Designing a minibinder for a Kosmotoga anti-sigma-factor antagonist

The target was an anti-sigma-factor antagonist from Kosmotoga.

Target sequence: MFSFKVVDEKFAIISVEERSRITGKIPAEFKKWFESKKLDTYKAVILDGRNIEFVDSMGIASFISLYKILSQKNIPFAVCGLNSEVRNLFKLLKLDKIFVMDCNSPEDFIKNLGDDSHD

Starting binder sequence: QRRAARRRVRRYAKAFIKALRGGGDPGPYMIYFSYAAMEVPEDDELLDLWSQIDEALRGLTDDDESIERVIDLAEEFLALAEARSREQ

Predicted structure:
């Protein structure tokens, strides 16, 4: 099951509740879940991938669906903490050109966004 | 709706296979194929076959045998999806 929390009233961090394989019926369930959460109202959305053990290509397609919704409003989408096997699949599919994937954690990503933002 | 999803599966499976055979970049077509496949009604045999496609994709190399394995599985997925469509 997926959950999210809000940081600084601006950033949504999506988490996976337990170590999970994003396969089978889960990709479609994830899509229905995030469509119900109005994630396109935040300043950035981060998927914390530290509990993701495996993602199949349908799982990746569900992440792309979220990216497309967010990109329509110019909201950054990051996927952090992916293990090497999952990251290699993303690179095979050239998704490293689309997603921010070089963050170790949601906190690191949020910190880097703040560094680029000046008052 | 369902008919549109089935047409997208056919379109993108064929484009994906063509890219693999022609040495083009199959990545964009795999993304579209995955998206279309996710929208086809749940079917345990289709989901099992997709798992095999995904496993073969992860093992993909420059070898012709590796490429043909992915193609064979994608063609099997398309054929099964079309057969399910005719059964209603």
């Amino acid at each position: 099951m997926f959950s999210f929390k809000v940081v600084d009233e601006k950033f949504a961090i999506i988490s996976v509740e337990e170590r999970s394989r994003i396969t089978g019926k889960i990709p479609a369930e994830f899509k229905k879940w995030f469509e119900s959460k109005k994630l396109d109202t935040y300043k950035a959305v981060i998927l914390d991938g530290r509990n993701i053990e495996f993602v199949d290509s349908m799982g990746i397609a569900s992440f792309i669906s979220l990216y497309k919704i967010l990109s329509q409003k110019n909201i950054p989408f990051a996927v952090c903490g992916l293990n090497s096997e999952v990251r290699n699949l993303f690179k095979l599919l050239k998704l490293d050109k689309i997603f921010v994937m070089d963050c170790n954690s949601p906190e690191d990503f949020i910190k880097n966004l703040g560094d680029d933002s000046h008052d | 709706q369902r008919r549109a999803a089935r047409r997208r599966v056919r379109r993108y499976a064929k484009a994906f296979i063509k890219a693999l055979r022609g040495g083009g970049d199959p990545g964009p077509y795999m993304i579209y194929f995955s998206y279309a496949a996710m929208e086809v009604p749940e079917d345990d045999e289709l989901l099992d076959l997709w798992s095999q496609i995904d496993e073969a994709l992860r093992g993909l190399t420059d070898d012709d045998e590796s490429i043909e394995r992915v193609i064979d599985l994608a063609e099997e997925f398309l054929a099964l999806a079309e057969a399910r469509s005719r059964e209603q």

All structures and outcomes here were computed, so each verdict on affinity is a prediction and not a measurement.

1. The first candidate carried D54T in the binder's third helix. Asp54 had rested against target Asp56 and hydrogen-bonded to both the backbone and side chain of target Ser57. Predicted affinity fell sharply from that of the starting design. No reliable complex emerged, perhaps because a threonine hydroxyl could not stand in for a carboxylate in those bonds.

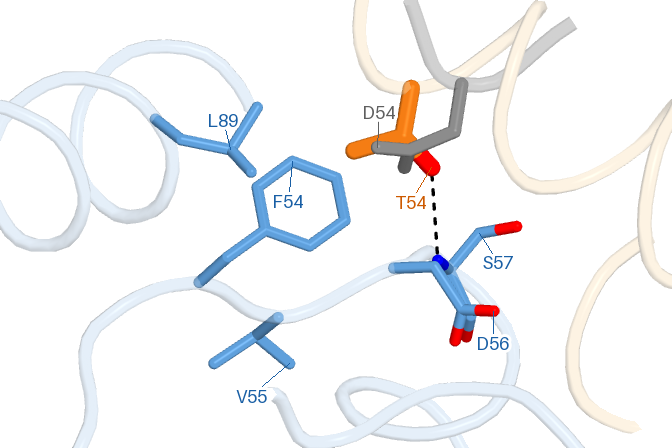
D54T near target Asp56 and Ser57, with the old side chain gray, the new one orange and target residues blue. In every panel, a dashed line is a polar contact in that particular model; the text follows the consensus of the predictions, so the two can differ.

2. This candidate combined A37K in helix 2 with D54E and L57D in helix 3. Ala37 had grazed target Met58, Asp54 had bonded to target Ser57, and Leu57 had leaned on target Leu92. The result was a large fall in predicted affinity, with no dependable binding geometry. New charges beside hydrophobic residues may have hurt, but the three effects could not be separated.

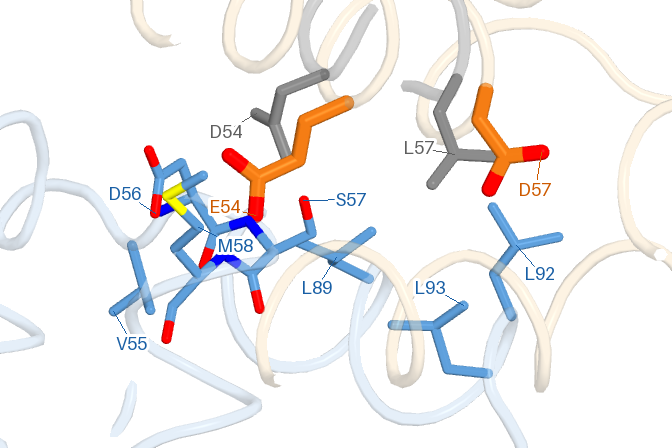
D54E and L57D, overlaid on the earlier pose near target Ser57 and Leu92.

3. D54E was then tried alone, again replacing the hydrogen-bond partner of target Ser57. Predicted affinity dropped steeply, and the binder could not be placed reliably. Glutamate keeps the charge but adds a methylene, which suggested that the carboxylate's exact reach mattered.

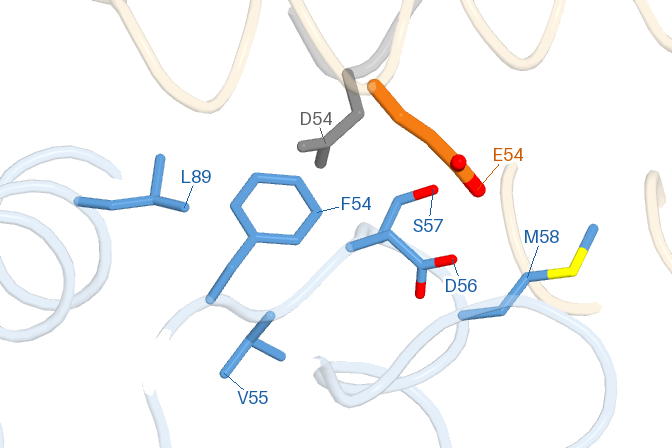
D54E beside target Asp56, Ser57 and Met58.

4. R58Y replaced a helix 3 arginine that had lain against target Phe54 and Leu89 and hydrogen-bonded to the backbone of target Val55. A large loss of predicted affinity followed, leaving no trustworthy complex. A rigid ring probably could not follow arginine's flexible path to that backbone.

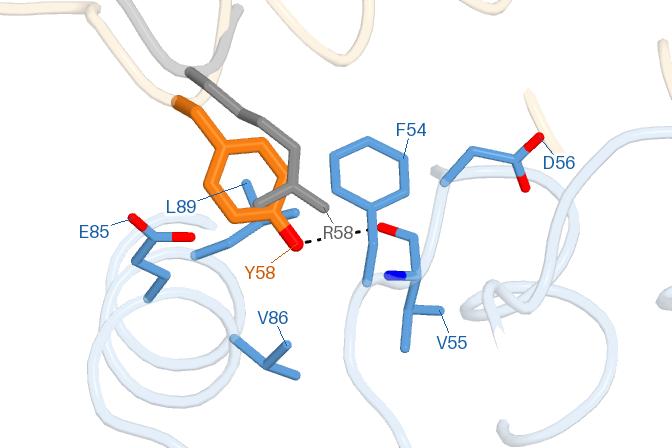
R58Y near target Phe54, Val55 and Leu89.

5. With D54V, valine took the place of the aspartate bonded to target Ser57. Predicted affinity fell far below that of the starting design, still the best so far. No clear binding mode appeared. Valine's side chain cannot hydrogen-bond, and together with threonine and glutamate it pointed to a need for both aspartate's chemistry and its length.

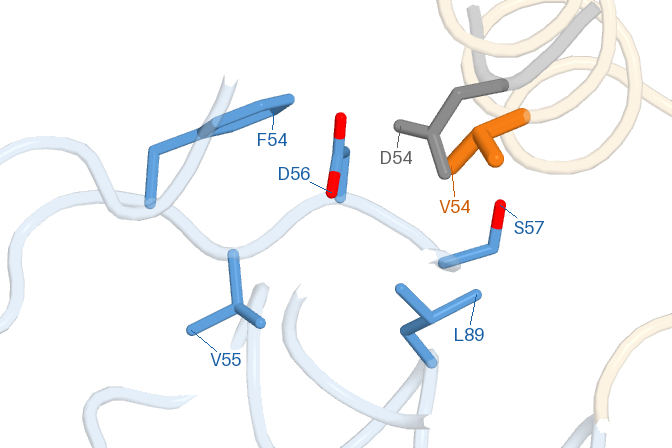
D54V, overlaid on the earlier pose near target Asp56 and Ser57.

6. E42D shortened a binder loop residue that had touched target Lys25. Predicted affinity held about level, and the replacement was not kept. Asp42 touched the same lysine, so either acid seemed to serve.

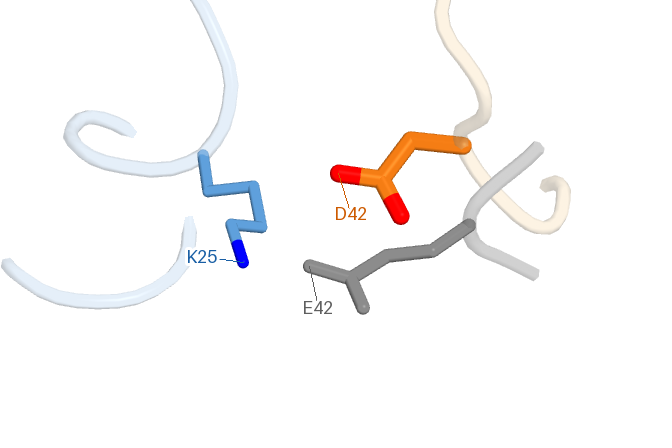
E42D beside target Lys25.

7. G27Y, S34Q and Y35Q came together in helix 2. Gly27 had brushed target Leu93, Ser34 had hydrogen-bonded to target Ser57, and Tyr35 had covered target Ala61. This candidate lost much of its predicted affinity and had no well-defined placement. Crowding at position 34 or losing the ring at 35 could have contributed, though no replacement was isolated.

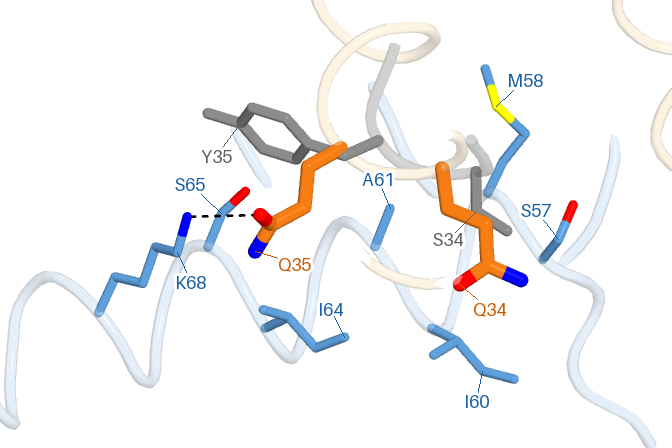
S34Q and Y35Q near target Ser57, Ala61 and Ile64.

8. P41S replaced a binder loop proline that had no lasting contact with the target. Predicted affinity rose, making this the best design so far. Ser41 only brushed target Lys25 and Ala28, but binder Asp44 gained a salt bridge to Lys25 as binder Glu42 let go of it, and binder Leu47 reached target Met58. Removing proline's backbone constraint may have let the start of helix 3 settle against the target.

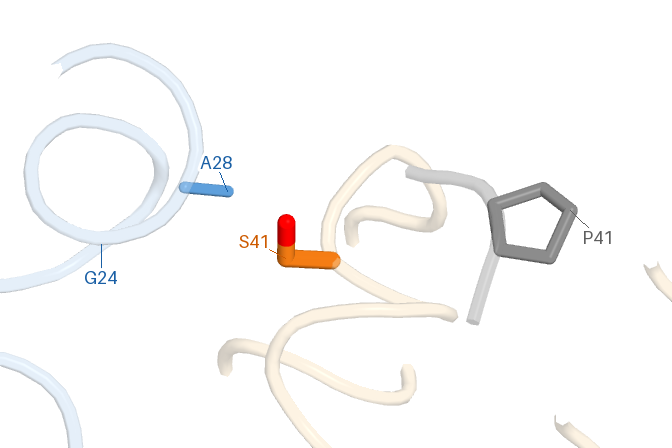
P41S near target Gly24 and Ala28, with the old binder overlaid on the new pose.

9. On that background came I31Y, M38K and S41E. In helix 2, Ile31 had touched target Ile64, and Met38 had nestled among target Pro27, Ala28, Met58, Ala61 and Ser62. Loop residue Ser41 had skimmed target Lys25 and Ala28. Predicted affinity fell heavily, and no credible complex remained. Burying lysine in methionine's largely nonpolar pocket was a plausible cause, but the other replacements may have shared the blame.

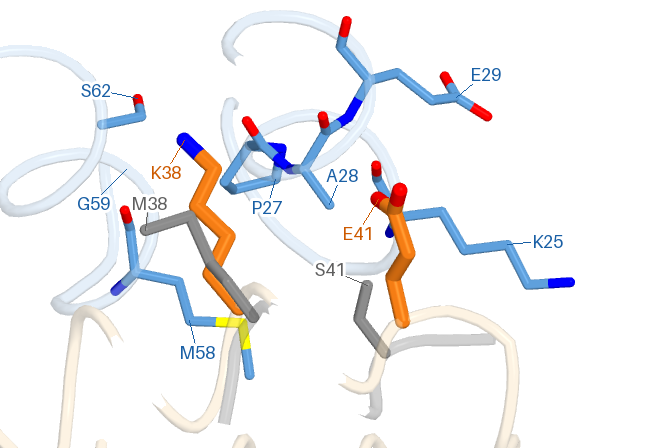
M38K and S41E, overlaid on the earlier pose near target Lys25, Pro27, Ala28 and Met58.

10. A37K alone altered the helix 2 alanine at the edge of target Met58. It sent predicted affinity far down, with the binder's position left uncertain. A long, charged side chain probably did not fit there, however little the alanine had touched.

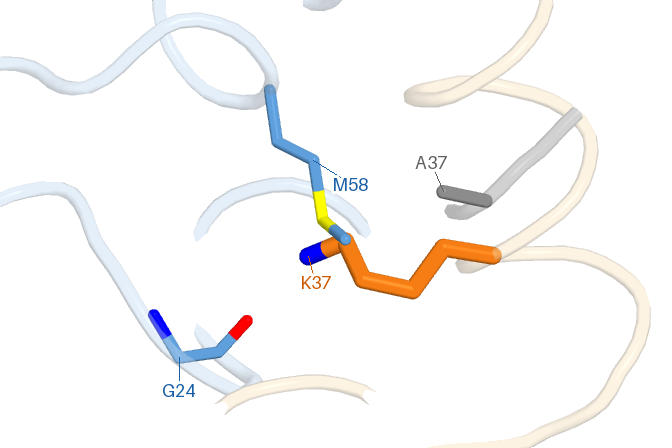
A37K, overlaid on the earlier pose near target Gly24 and Met58.

11. D64R reversed the charge of a binder loop residue with no persistent target contact. Predicted affinity was essentially unchanged, and Asp64 stayed. Arginine found no partner either, which likely explained the indifference.

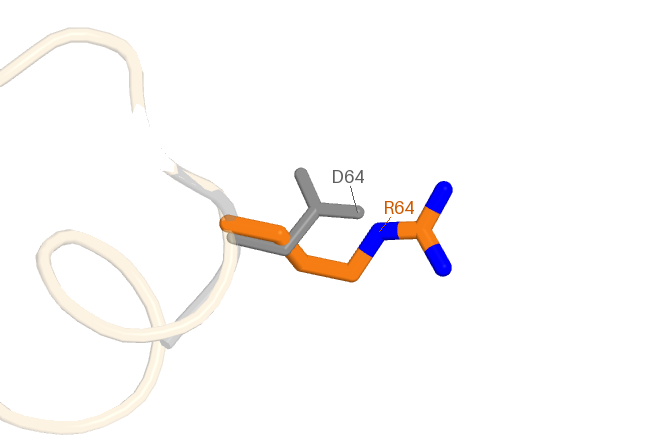
D64R, with the old binder overlaid on the new pose and no target residue near enough to draw.

12. The next candidate joined A4D in helix 1 with W50Y and D62R in helix 3. Of the old residues, only Trp50 had engaged the target, hydrogen-bonding to Ser57 and resting on Met58. Predicted affinity rose substantially, and all three replacements were carried forward. Tyr50 kept the packing against target Met58 and hydrogen-bonded to its backbone, while Asp4 and Arg62 stayed out of contact. Binder Met30 gained target Ser57, binder Ile31 shifted from target Ile64 to Ile60, and binder Asp54 stopped packing against target Asp56. Tyrosine's backbone bond offered a plausible explanation, but W50Y was never tested alone.

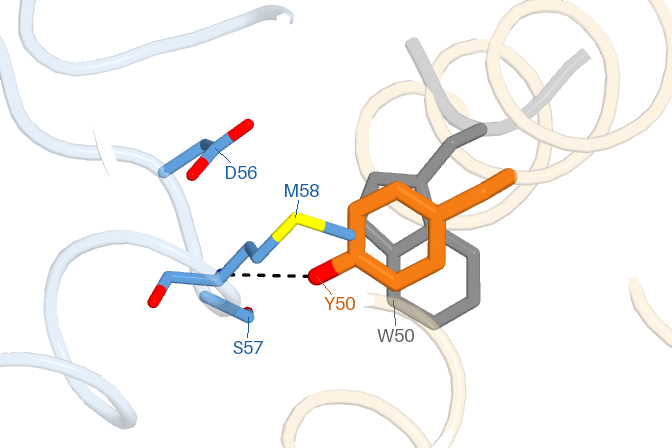
W50Y beside target Asp56, Ser57 and Met58.

13. S34I replaced the helix 2 serine, which by then sat against target Ser57 and Met58. Compared with the best design so far, predicted affinity plunged. No convincing bound arrangement was found, suggesting that this spot had little room for a bulkier side chain.

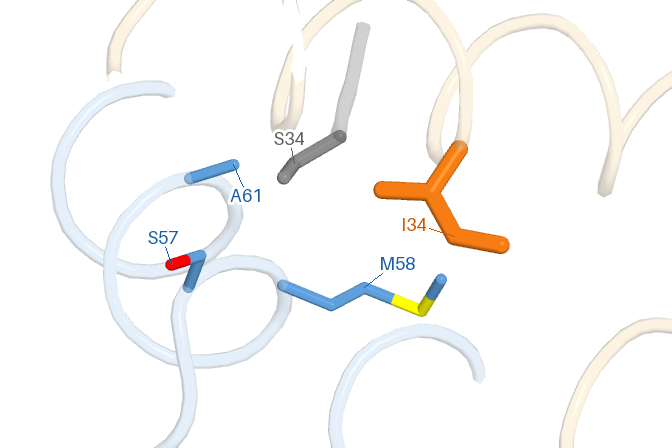
S34I, overlaid on the earlier pose near target Ser57, Met58 and Ala61.

14. L47F changed the helix 3 leucine lying against target Gly24, Lys25 and Met58. The fall in predicted affinity was large. Yet Phe47 kept the same neighbours, and binder Ser41 gained a backbone hydrogen bond to target Lys25, so the contacts did not explain the loss.

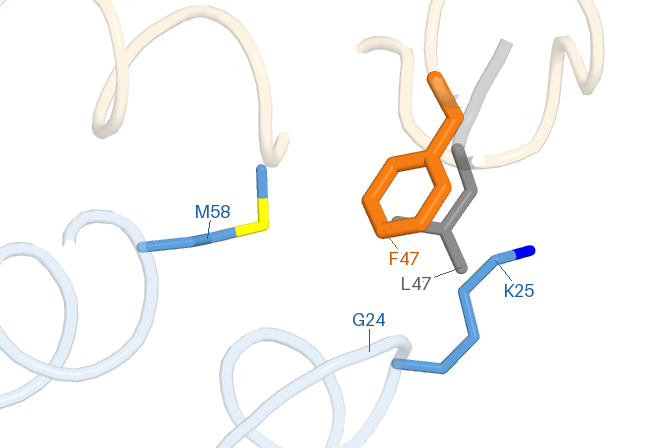
L47F beside target Gly24, Lys25 and Met58.

15. D44R swapped the helix 3 aspartate that had formed a salt bridge with target Lys25. Predicted affinity fell a long way. Arg44 made no lasting target contact, consistent with an attraction having given way to repulsion between positive charges.

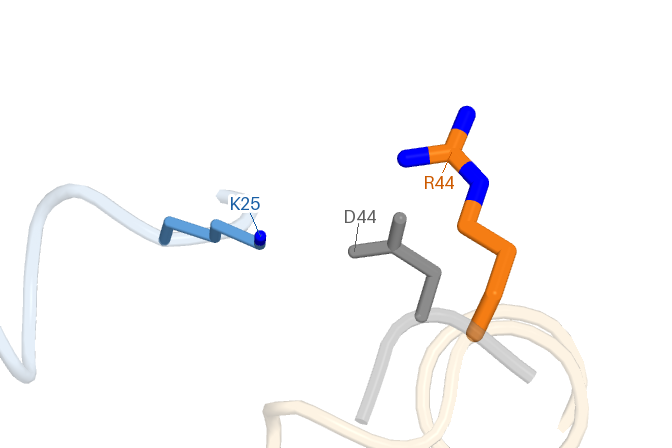
D44R near target Lys25.

16. G27I replaced a helix 2 glycine that at this stage had no regular target contact. Predicted affinity went up, and the candidate became the best design so far. Ile27 only grazed target Leu93. That small hydrophobic contact may have helped, as may steadying the helix by removing a flexible glycine.

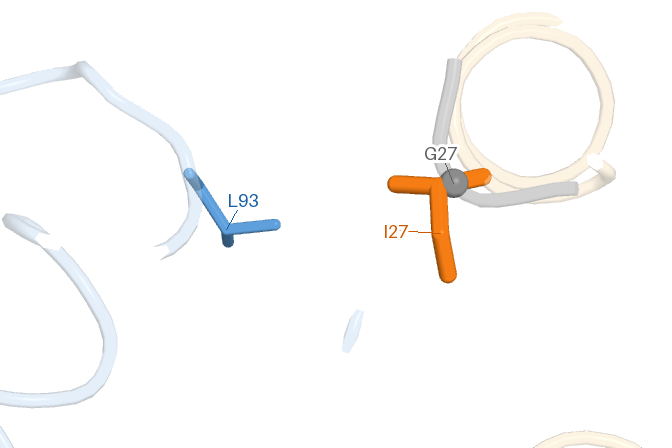
G27I near target Leu93.

17. Y35E in helix 2 was combined with D54E and R58F in helix 3. Tyr35 had lain across target Ala61, Ile64 and Ser65. Asp54 had bonded to target Ser57, close to the like charge of target Asp56, and Arg58 had held target Phe54 and the Val55 backbone. Predicted affinity dropped sharply, with no reliable complex to inspect. Lost packing and hydrogen bonds were likely causes, and D54E alone had already been damaging on the starting design.

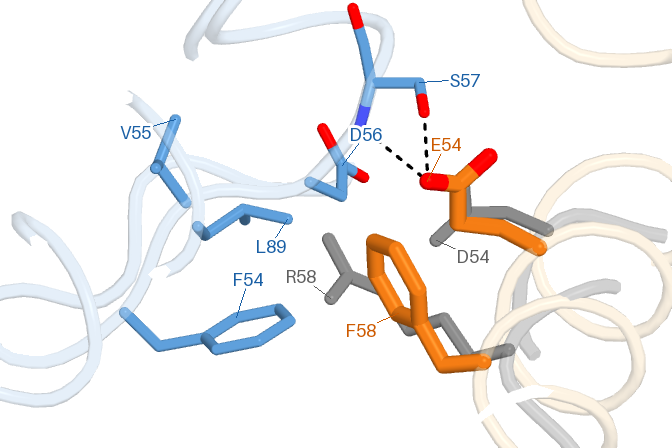
D54E and R58F near target Phe54, Val55, Asp56 and Ser57.

The best design overall was candidate 16, which carried A4D, G27I, P41S, W50Y and D62R. Its predicted affinity was far above that of the start, and its interface was modelled with confidence.

Final binder sequence: QRRDARRRVRRYAKAFIKALRGGGDPIPYMIYFSYAAMEVSEDDELLDLYSQIDEALRGLTRDDESIERVIDLAEEFLALAEARSREQ

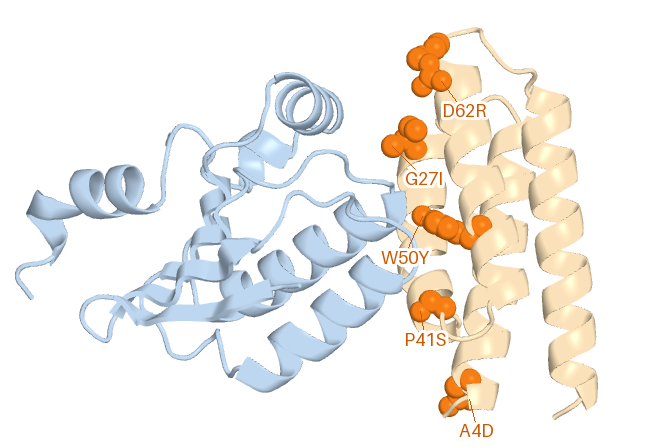
The whole final complex, with the target pale blue, the binder pale orange and side chains that differ from the start as orange spheres.

The predictions favored a binder whose second and third helices gathered around target Ser57 and Met58. Helix 3 supplied hydrogen bonds to the target backbone: from Asp54 to Ser57, from Arg58 to Val55, and from Tyr50, kept as part of a group, to Met58. They also favored an acid at binder position 44, facing target Lys25, and leucine over phenylalanine at 47. On helix 2, Met38 filled a largely nonpolar pocket, Met30, Ile31 and Tyr35 added packing, and positions 34 and 37 did best left small. At the binder's interface margins, serine was preferred to proline at 41, and isoleucine to glycine at 27.

The binder changes to avoid, by these predictions, were threonine, valine or even glutamate at 54, an aromatic ring at 58, bulk at 34, and a positive charge at 37 or 44. A charge at 38 also looked risky, though it was only tried in combination.